The target is a putative chagasin family peptidase inhibitor (I42) from Vitreoscilla, or possibly one domain of it.

Target sequence: MKFVNRLAVLTLATVAASQAYAADDAKCPQTMKVGDTFEVSLETNASTGFQWQIHEKTDNVTVVSNRIQSSPSDSNMPLVGVPSQQLWVFKADAAGHAKIQLVYVRSWEADQVAKQWVCQNTITG

Starting sequence of the 63-residue minibinder: NKELETFMRFMRRQMRLGALSMEEFEDHMEHFMRRLERKGLEELFPELKELREEYEEYYYRNN

Predicted structure:
């Protein structure tokens, strides 16, 4: 039986994780109550093809909206070449552990994660 | 085409996560179609039609 070879391969595969820069999680609330919403604004530049997308989300959190907005300096006239903000709004639907992981990727090369944002907290009734 | 395979796998995963609105689907399609145009690969657009049909089935099943 060749069980040793399979274990060694699995071990090596788990060590070779992709590198990504962690985003500031100061915007992740430590706790939420059922019914709460919270917003996170993340810098994006759509001209590069990168967009923030959900990598993982627990079932007790719902995406209310995901929109790209202009720079805060001029909300009525987007400026060419200026980074935009991608605004995510989430809602706490049920008590329990909550996790949201966003990754900044191009959808045609989604294994190339440039940035990530991770929020974990507890939703209470 | 490797990028097409990656894009379709990515989009199908987003559908499974329940986090892909019609607006987001169209934004991803637009960006990738523009990339294919810049590379002269419009011949791949019919394969994206199949993905759009999959999204329509997903949308109606969940709405």
């Amino acid at each position: 039986m060749k069980f040793v070879n399979r274990l060694a391969v699995l071990t090596l595969a788990t060590v070779a994780a992709s590198q990504a820069y962690a985003a500031d999680d100061a915007k992740c609330p430590q706790t939420m109550k059922v019914g709460d919403t919270f917003e996170v604004s993340l810098e994006t530049n759509a001209s590069t093809g990168f967009q923030w997308q959900i990598h993982e989300k627990t079932d007790n959190v719902t995406v209310v909206s995901n929109r790209i907005q202009s720079s805060p300096s001029d909300s009525n006239m987007p400026l060419v070449g200026v980074p935009s903000q991608q605004l995510w709004v989430f809602k706490a639907d049920a008590a329990g552990h909550a996790k949201i992981q966003l990754v900044y990727v191009r959808s045609w090369e989604a294994d190339q994660v440039a940035k990530q944002w991770v929020c974990q907290n507890t939703i209470t009734g | 085409n490797k990028e097409l395979e990656t894009f379709m796998r990515f989009m199908r995963r987003q559908m499974r996560l329940g986090a892909l609105s019609m607006e987001e689907f169209e934004d991803h399609m637009e960006h990738f179609m523009r990339r294919l145009e810049r590379k002269g690969l419009e011949e791949l657009f019919p394969e994206l039609k199949e993905l759009r049909e999959e999204y329509e089935e997903y949308y109606y099943r969940n709405n």

The site on the target spans strand residues, including Q51, Q53, I54 and N66, a short helical stretch from A46 to T48, and a loop from S107 to A110. All structures and binding effects here are computational predictions rather than experimental measurements. Each round makes one swap in the binder and compares it with the parent sequence, the best design so far.

Problem: Binder E23, in helix 2, has no steady contact with the target. My colleague expects E23Q to bind more poorly than the parent sequence. Do the predictions agree?

Solution: No, predicted binding is comparable, and the swap is not kept. Q23 also finds no steady partner, so the lost charge probably matters little. Elsewhere, binder H31 gains a hydrogen bond to the backbone of target A46.

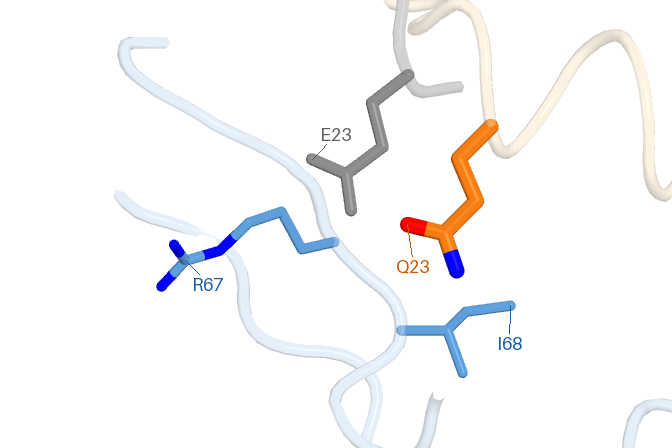
E23Q is shown near target R67 and I68, with the old side chain gray, the new one orange and target residues blue. Dashes in these pictures mark polar contacts in a single prediction; the discussion ignores those that don't recur across predictions.

Problem: Binder F32, in helix 2, rests against target W108. Does F32Q improve the fit?

Solution: No, predicted binding worsens sharply, and F32 stays. The variant cannot be placed reliably on the target. A polar amide is probably a poor substitute for a hydrophobic side chain beside the tryptophan ring.

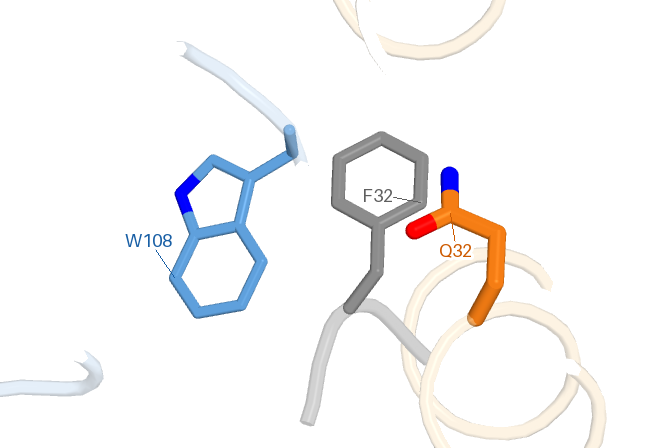
F32Q is shown with target W108.

Problem: Binder E3, in helix 1, touches target W108 and lies near the like charge of target E109. Does E3L leave binding unchanged?

Solution: No, predicted binding goes down, so E3 stays. No dependable bound arrangement emerges. Leucine removes the possible repulsion, but glutamate apparently supplies something more valuable.

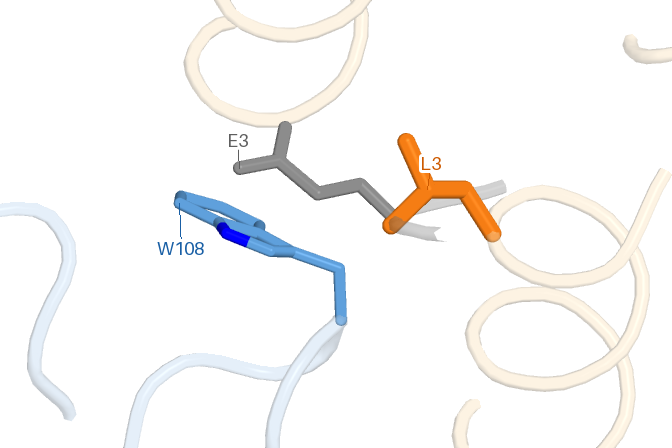
E3L is shown with target W108.

Problem: If you tried F32L, replacing the binder ring that meets target W108, what would you anticipate?

Solution: Essentially no change is predicted, and the parent sequence stands. L32 only grazes W108. Since leucine is tolerated and glutamine is not, hydrophobic character seems more important than close ring contact, perhaps because it also supports the binder's fold.

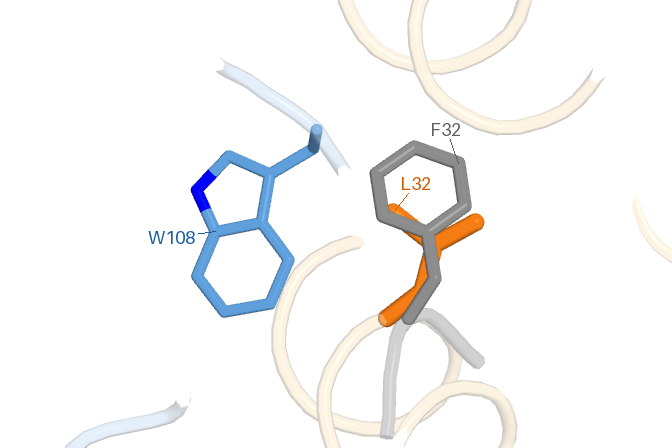
F32L is shown beside target W108.

Problem: Binder R35, in helix 2, also leans on target W108. Does R35H bring about stronger binding?

Solution: No, predicted binding matches the parent sequence, which is retained. H35 still meets W108, suggesting that either flat side-chain group can cover the tryptophan. Binder E3 no longer lies near target E109, with no evident benefit.

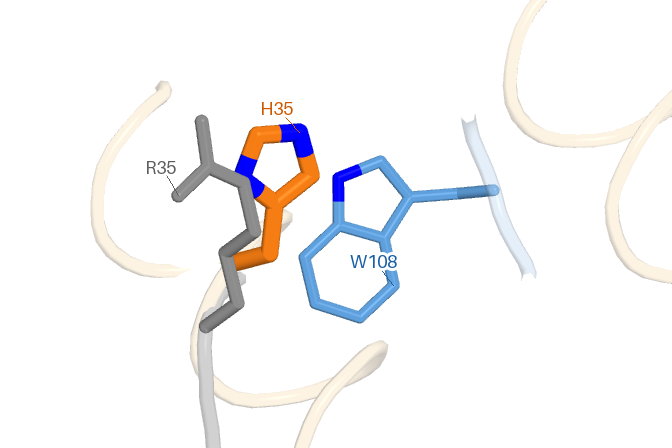
R35H is shown with target W108.

Problem: Binder E3 sits against target W108 and near target E109. Predict the consequence of E3D for target engagement.

Solution: Weaker engagement is predicted, and the swap is dropped. The variant's placement is uncertain. Aspartate keeps the charge but is shorter; taken with E3L, this suggests that the position needs both glutamate's reach and its polar tip.

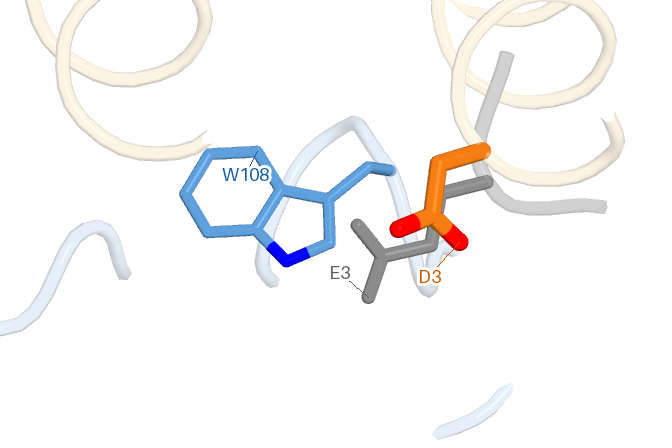
E3D is shown beside target W108.

Problem: Binder F7, in helix 1, lies against target S107 and W108. Is my colleague justified in expecting F7M to bind more poorly?

Solution: No, computed binding is comparable, and F7 stays. M7 keeps both contacts, probably because flexible methionine can fill similar space. Binder S21 gains a hydrogen bond to the target N66 backbone, and binder H28 and H31 meet target Q51 and G49 respectively, while binder T6 loses target E109.

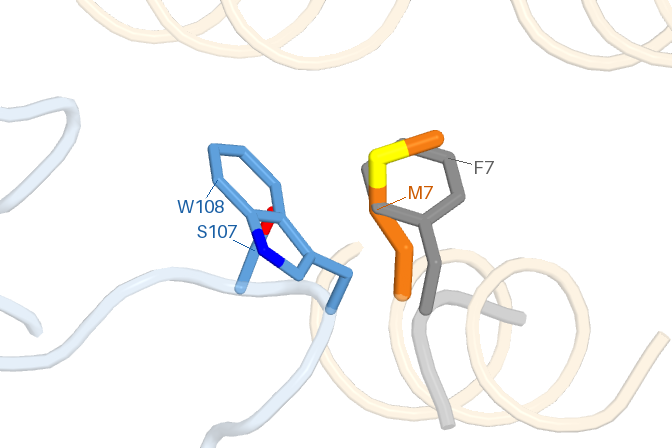
F7M is shown with target S107 and W108.

Problem: Binder F10, in helix 1, contacts target Q53, S107 and A110. Does F10V improve complementarity?

Solution: Yes, predicted binding improves greatly, and this variant becomes the parent sequence. V10 touches only S107, but binder Q14 now packs against target Q53, and binder A19 reaches target W88 and forms a backbone hydrogen bond with target N66. Binder T6 loses target E109, and binder H28 loses its hydrogen bond to target Q53. The bulky ring may have kept the binder from settling against the strands.

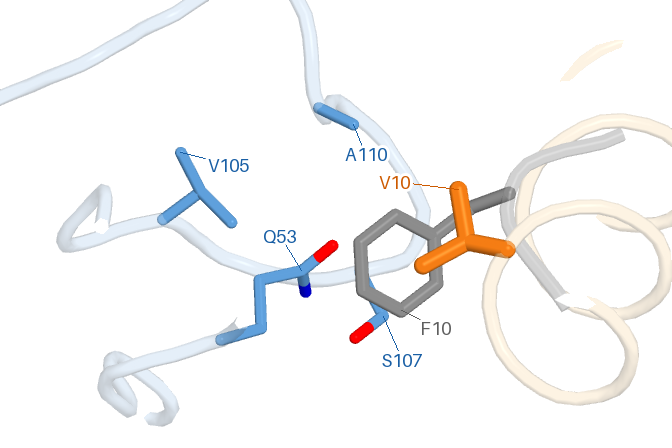
F10V is shown with target Q53, V105, S107 and A110.

Problem: Binder H31, in helix 2, now hydrogen-bonds to the backbone of target A46 and S47 and touches target G49 and W108. Does H31G leave binding unchanged?

Solution: No, predicted binding falls, so H31 stays. G31 retains only a faint contact with W108. Glycine has no side chain to bridge these parts of the target, and it may also loosen the helix.

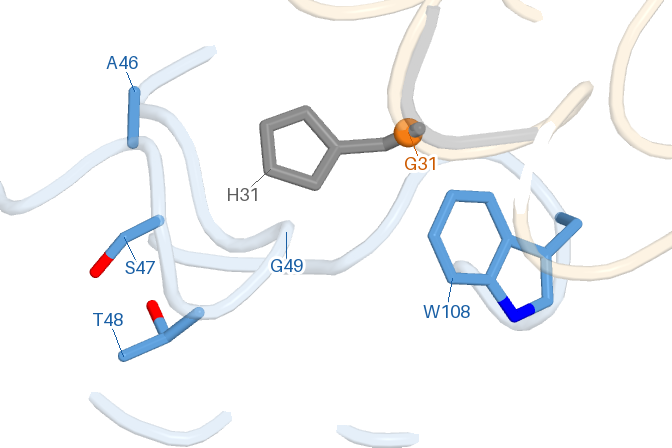
H31G is shown with target A46, S47, T48, G49 and W108.

Problem: Binder L17, in helix 1, packs against target I54. What would you anticipate from L17E?

Solution: A steep decline is predicted, and L17 is retained. The model finds no convincing way to seat the variant. Pressing a carboxylate against isoleucine probably sacrifices hydrophobic contact and strips water from the charge.

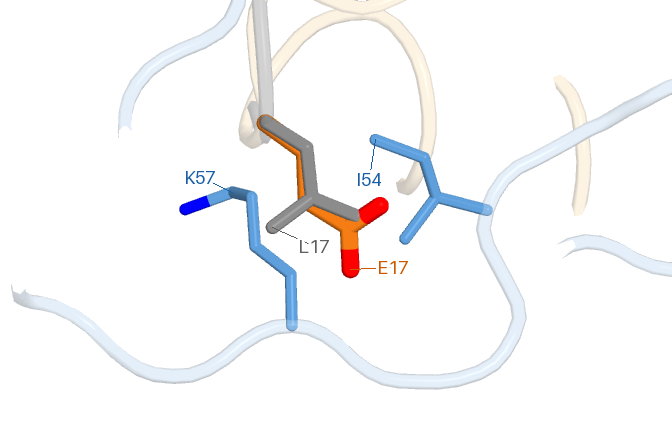
L17E is laid onto the parent sequence's pose, with target I54 and K57.

Problem: Binder Q14, in helix 1, touches target Q53 and hydrogen-bonds to the backbone of target I54. Does Q14H yield stronger binding?

Solution: No, predicted binding weakens greatly, and Q14 stays. H14 makes the same contacts, so these do not explain the loss. The rigid ring may fit less comfortably than a flexible amide.

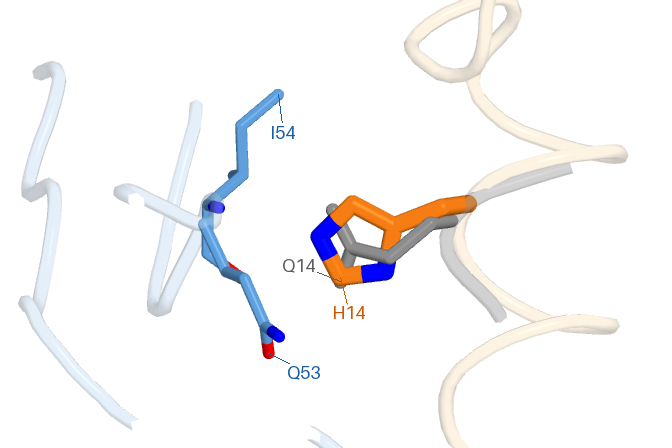
Q14H is shown with target Q53 and I54.

Problem: Binder H28, in helix 2, hydrogen-bonds to target Q51 and S107 and also packs against Q51. Predict how H28N affects engagement.

Solution: Stronger engagement is predicted, and H28N joins F10V in the parent sequence. N28 keeps the hydrogen bonds while giving up the packing. A compact amide may satisfy these polar partners with less crowding.

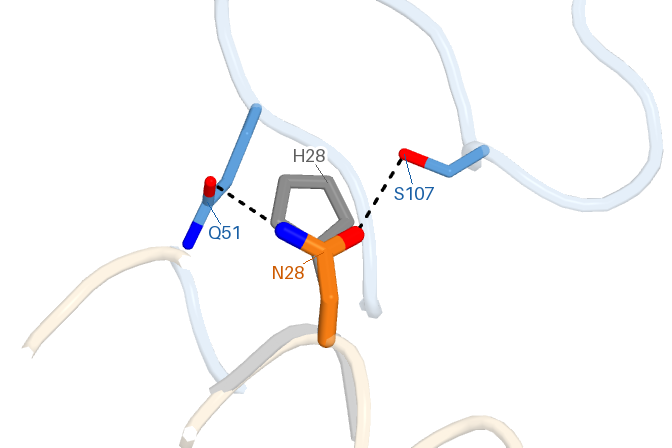
H28N is shown with target Q51 and S107.

Problem: Binder F7 still contacts target S107 and W108. My colleague thinks F7I will bind more poorly than the parent sequence. What is your opinion?

Solution: The prediction supports your colleague, and F7 stays. I7 keeps both contacts, although binder H31 stops packing against target S47. Since methionine was tolerated earlier, isoleucine's shorter shape, branched close to the backbone, may be the drawback.

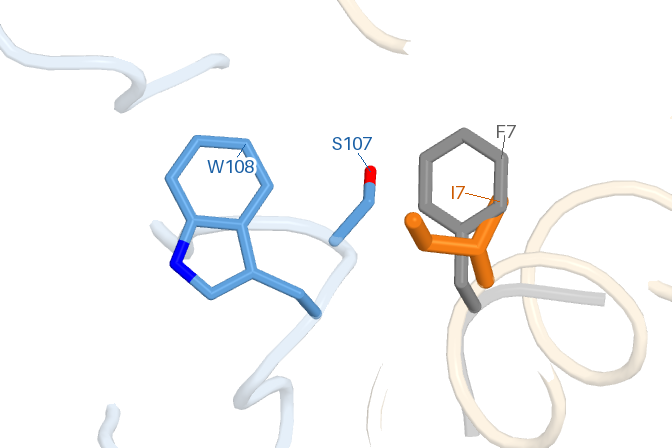
F7I is shown beside target S107 and W108.

Problem: Binder V10 rests on target S107. Does V10N improve the fit?

Solution: No, predicted binding worsens, and V10 remains. N10 hydrogen-bonds to target Q53 and the backbone of target S107, but these bonds may not repay the cost of taking an amide out of water. Of the residues tried here, the small nonpolar one fares best.

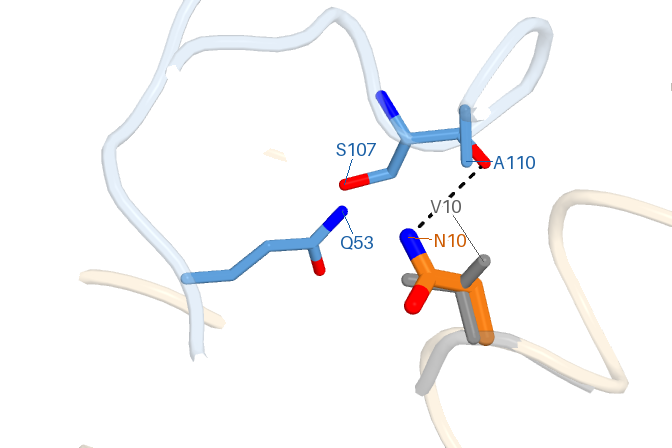
V10N is shown with target Q53, S107 and A110.

Problem: Binder E24, in helix 2, touches target Q51 and hydrogen-bonds to target N66 and Q86. Does E24I leave binding unchanged?

Solution: No, predicted binding goes up, and E24I enters the parent sequence. I24 forgoes the hydrogen bonds and nestles against target Q51, N66 and I68, while binder H31 loses its packing with target S47. Nonpolar contact probably suits this patch better than a partly buried charge.

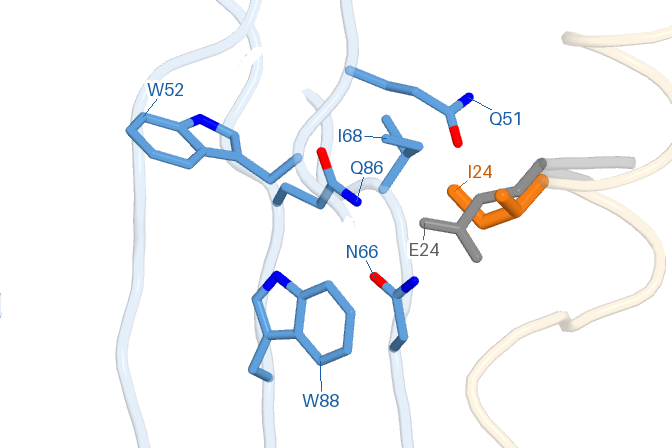
E24I is shown with target Q51, W52, N66, I68, Q86 and W88.

Problem: Binder E23 now touches target I68 and hydrogen-bonds to its backbone. If you tried E23Q in this setting, what would you anticipate?

Solution: Essentially no change is predicted, so E23 stays. Q23 preserves both interactions, and it and binder I24 now also touch target R67. An amide apparently serves about as well as the acid.

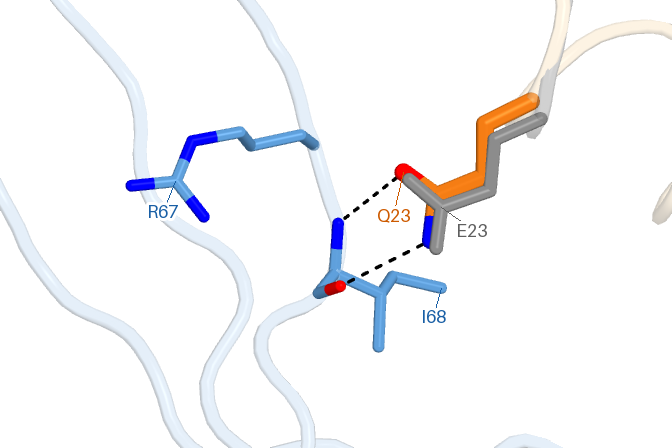
E23Q is shown beside target R67 and I68.

The best design overall carries F10V, E24I and H28N. It is predicted to bind far better than the starting design, with a confidently modelled interface.

Final sequence: NKELETFMRVMRRQMRLGALSMEIFEDNMEHFMRRLERKGLEELFPELKELREEYEEYYYRNN

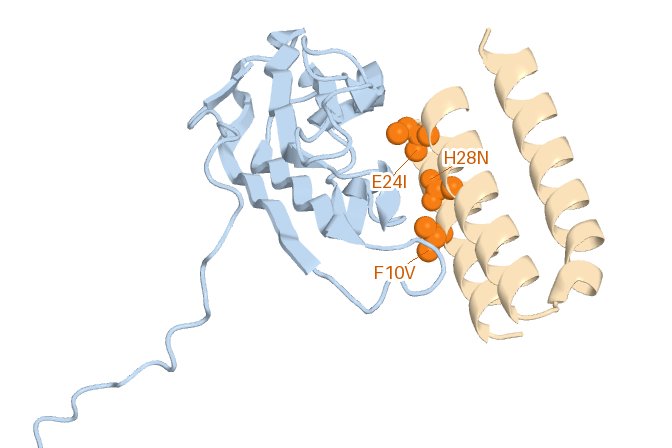
The whole final complex is shown with the target pale blue, the binder pale orange and the side chains that differ from the start as orange spheres.

The predictions favor a binder that surrounds target W108 while lying close against the strands. Around that tryptophan, they favor glutamate at binder position 3, phenylalanine or methionine at 7, and a hydrophobic residue at 32, with arginine or histidine acceptable at 35. Binder H31 links this region to the target backbone at A46.

Across the rest of the site, they favor small, nonpolar valine at binder position 10, glutamine at 14 for the target I54 backbone, and leucine at 17 against that residue's side chain. Isoleucine at binder position 24 suits the patch by target I68, and asparagine at 28 bridges target Q51 and S107. Binder position 23 accepts glutamate or glutamine.

The predictions disfavor leucine or aspartate at binder position 3, isoleucine at 7, a bulky ring or an amide at 10, histidine at 14, an acid at 17 or 24, glycine at 31 and glutamine at 32. Extra contacts or hydrogen bonds alone do not ensure better predicted binding; the size and polarity of each side chain appear to matter more.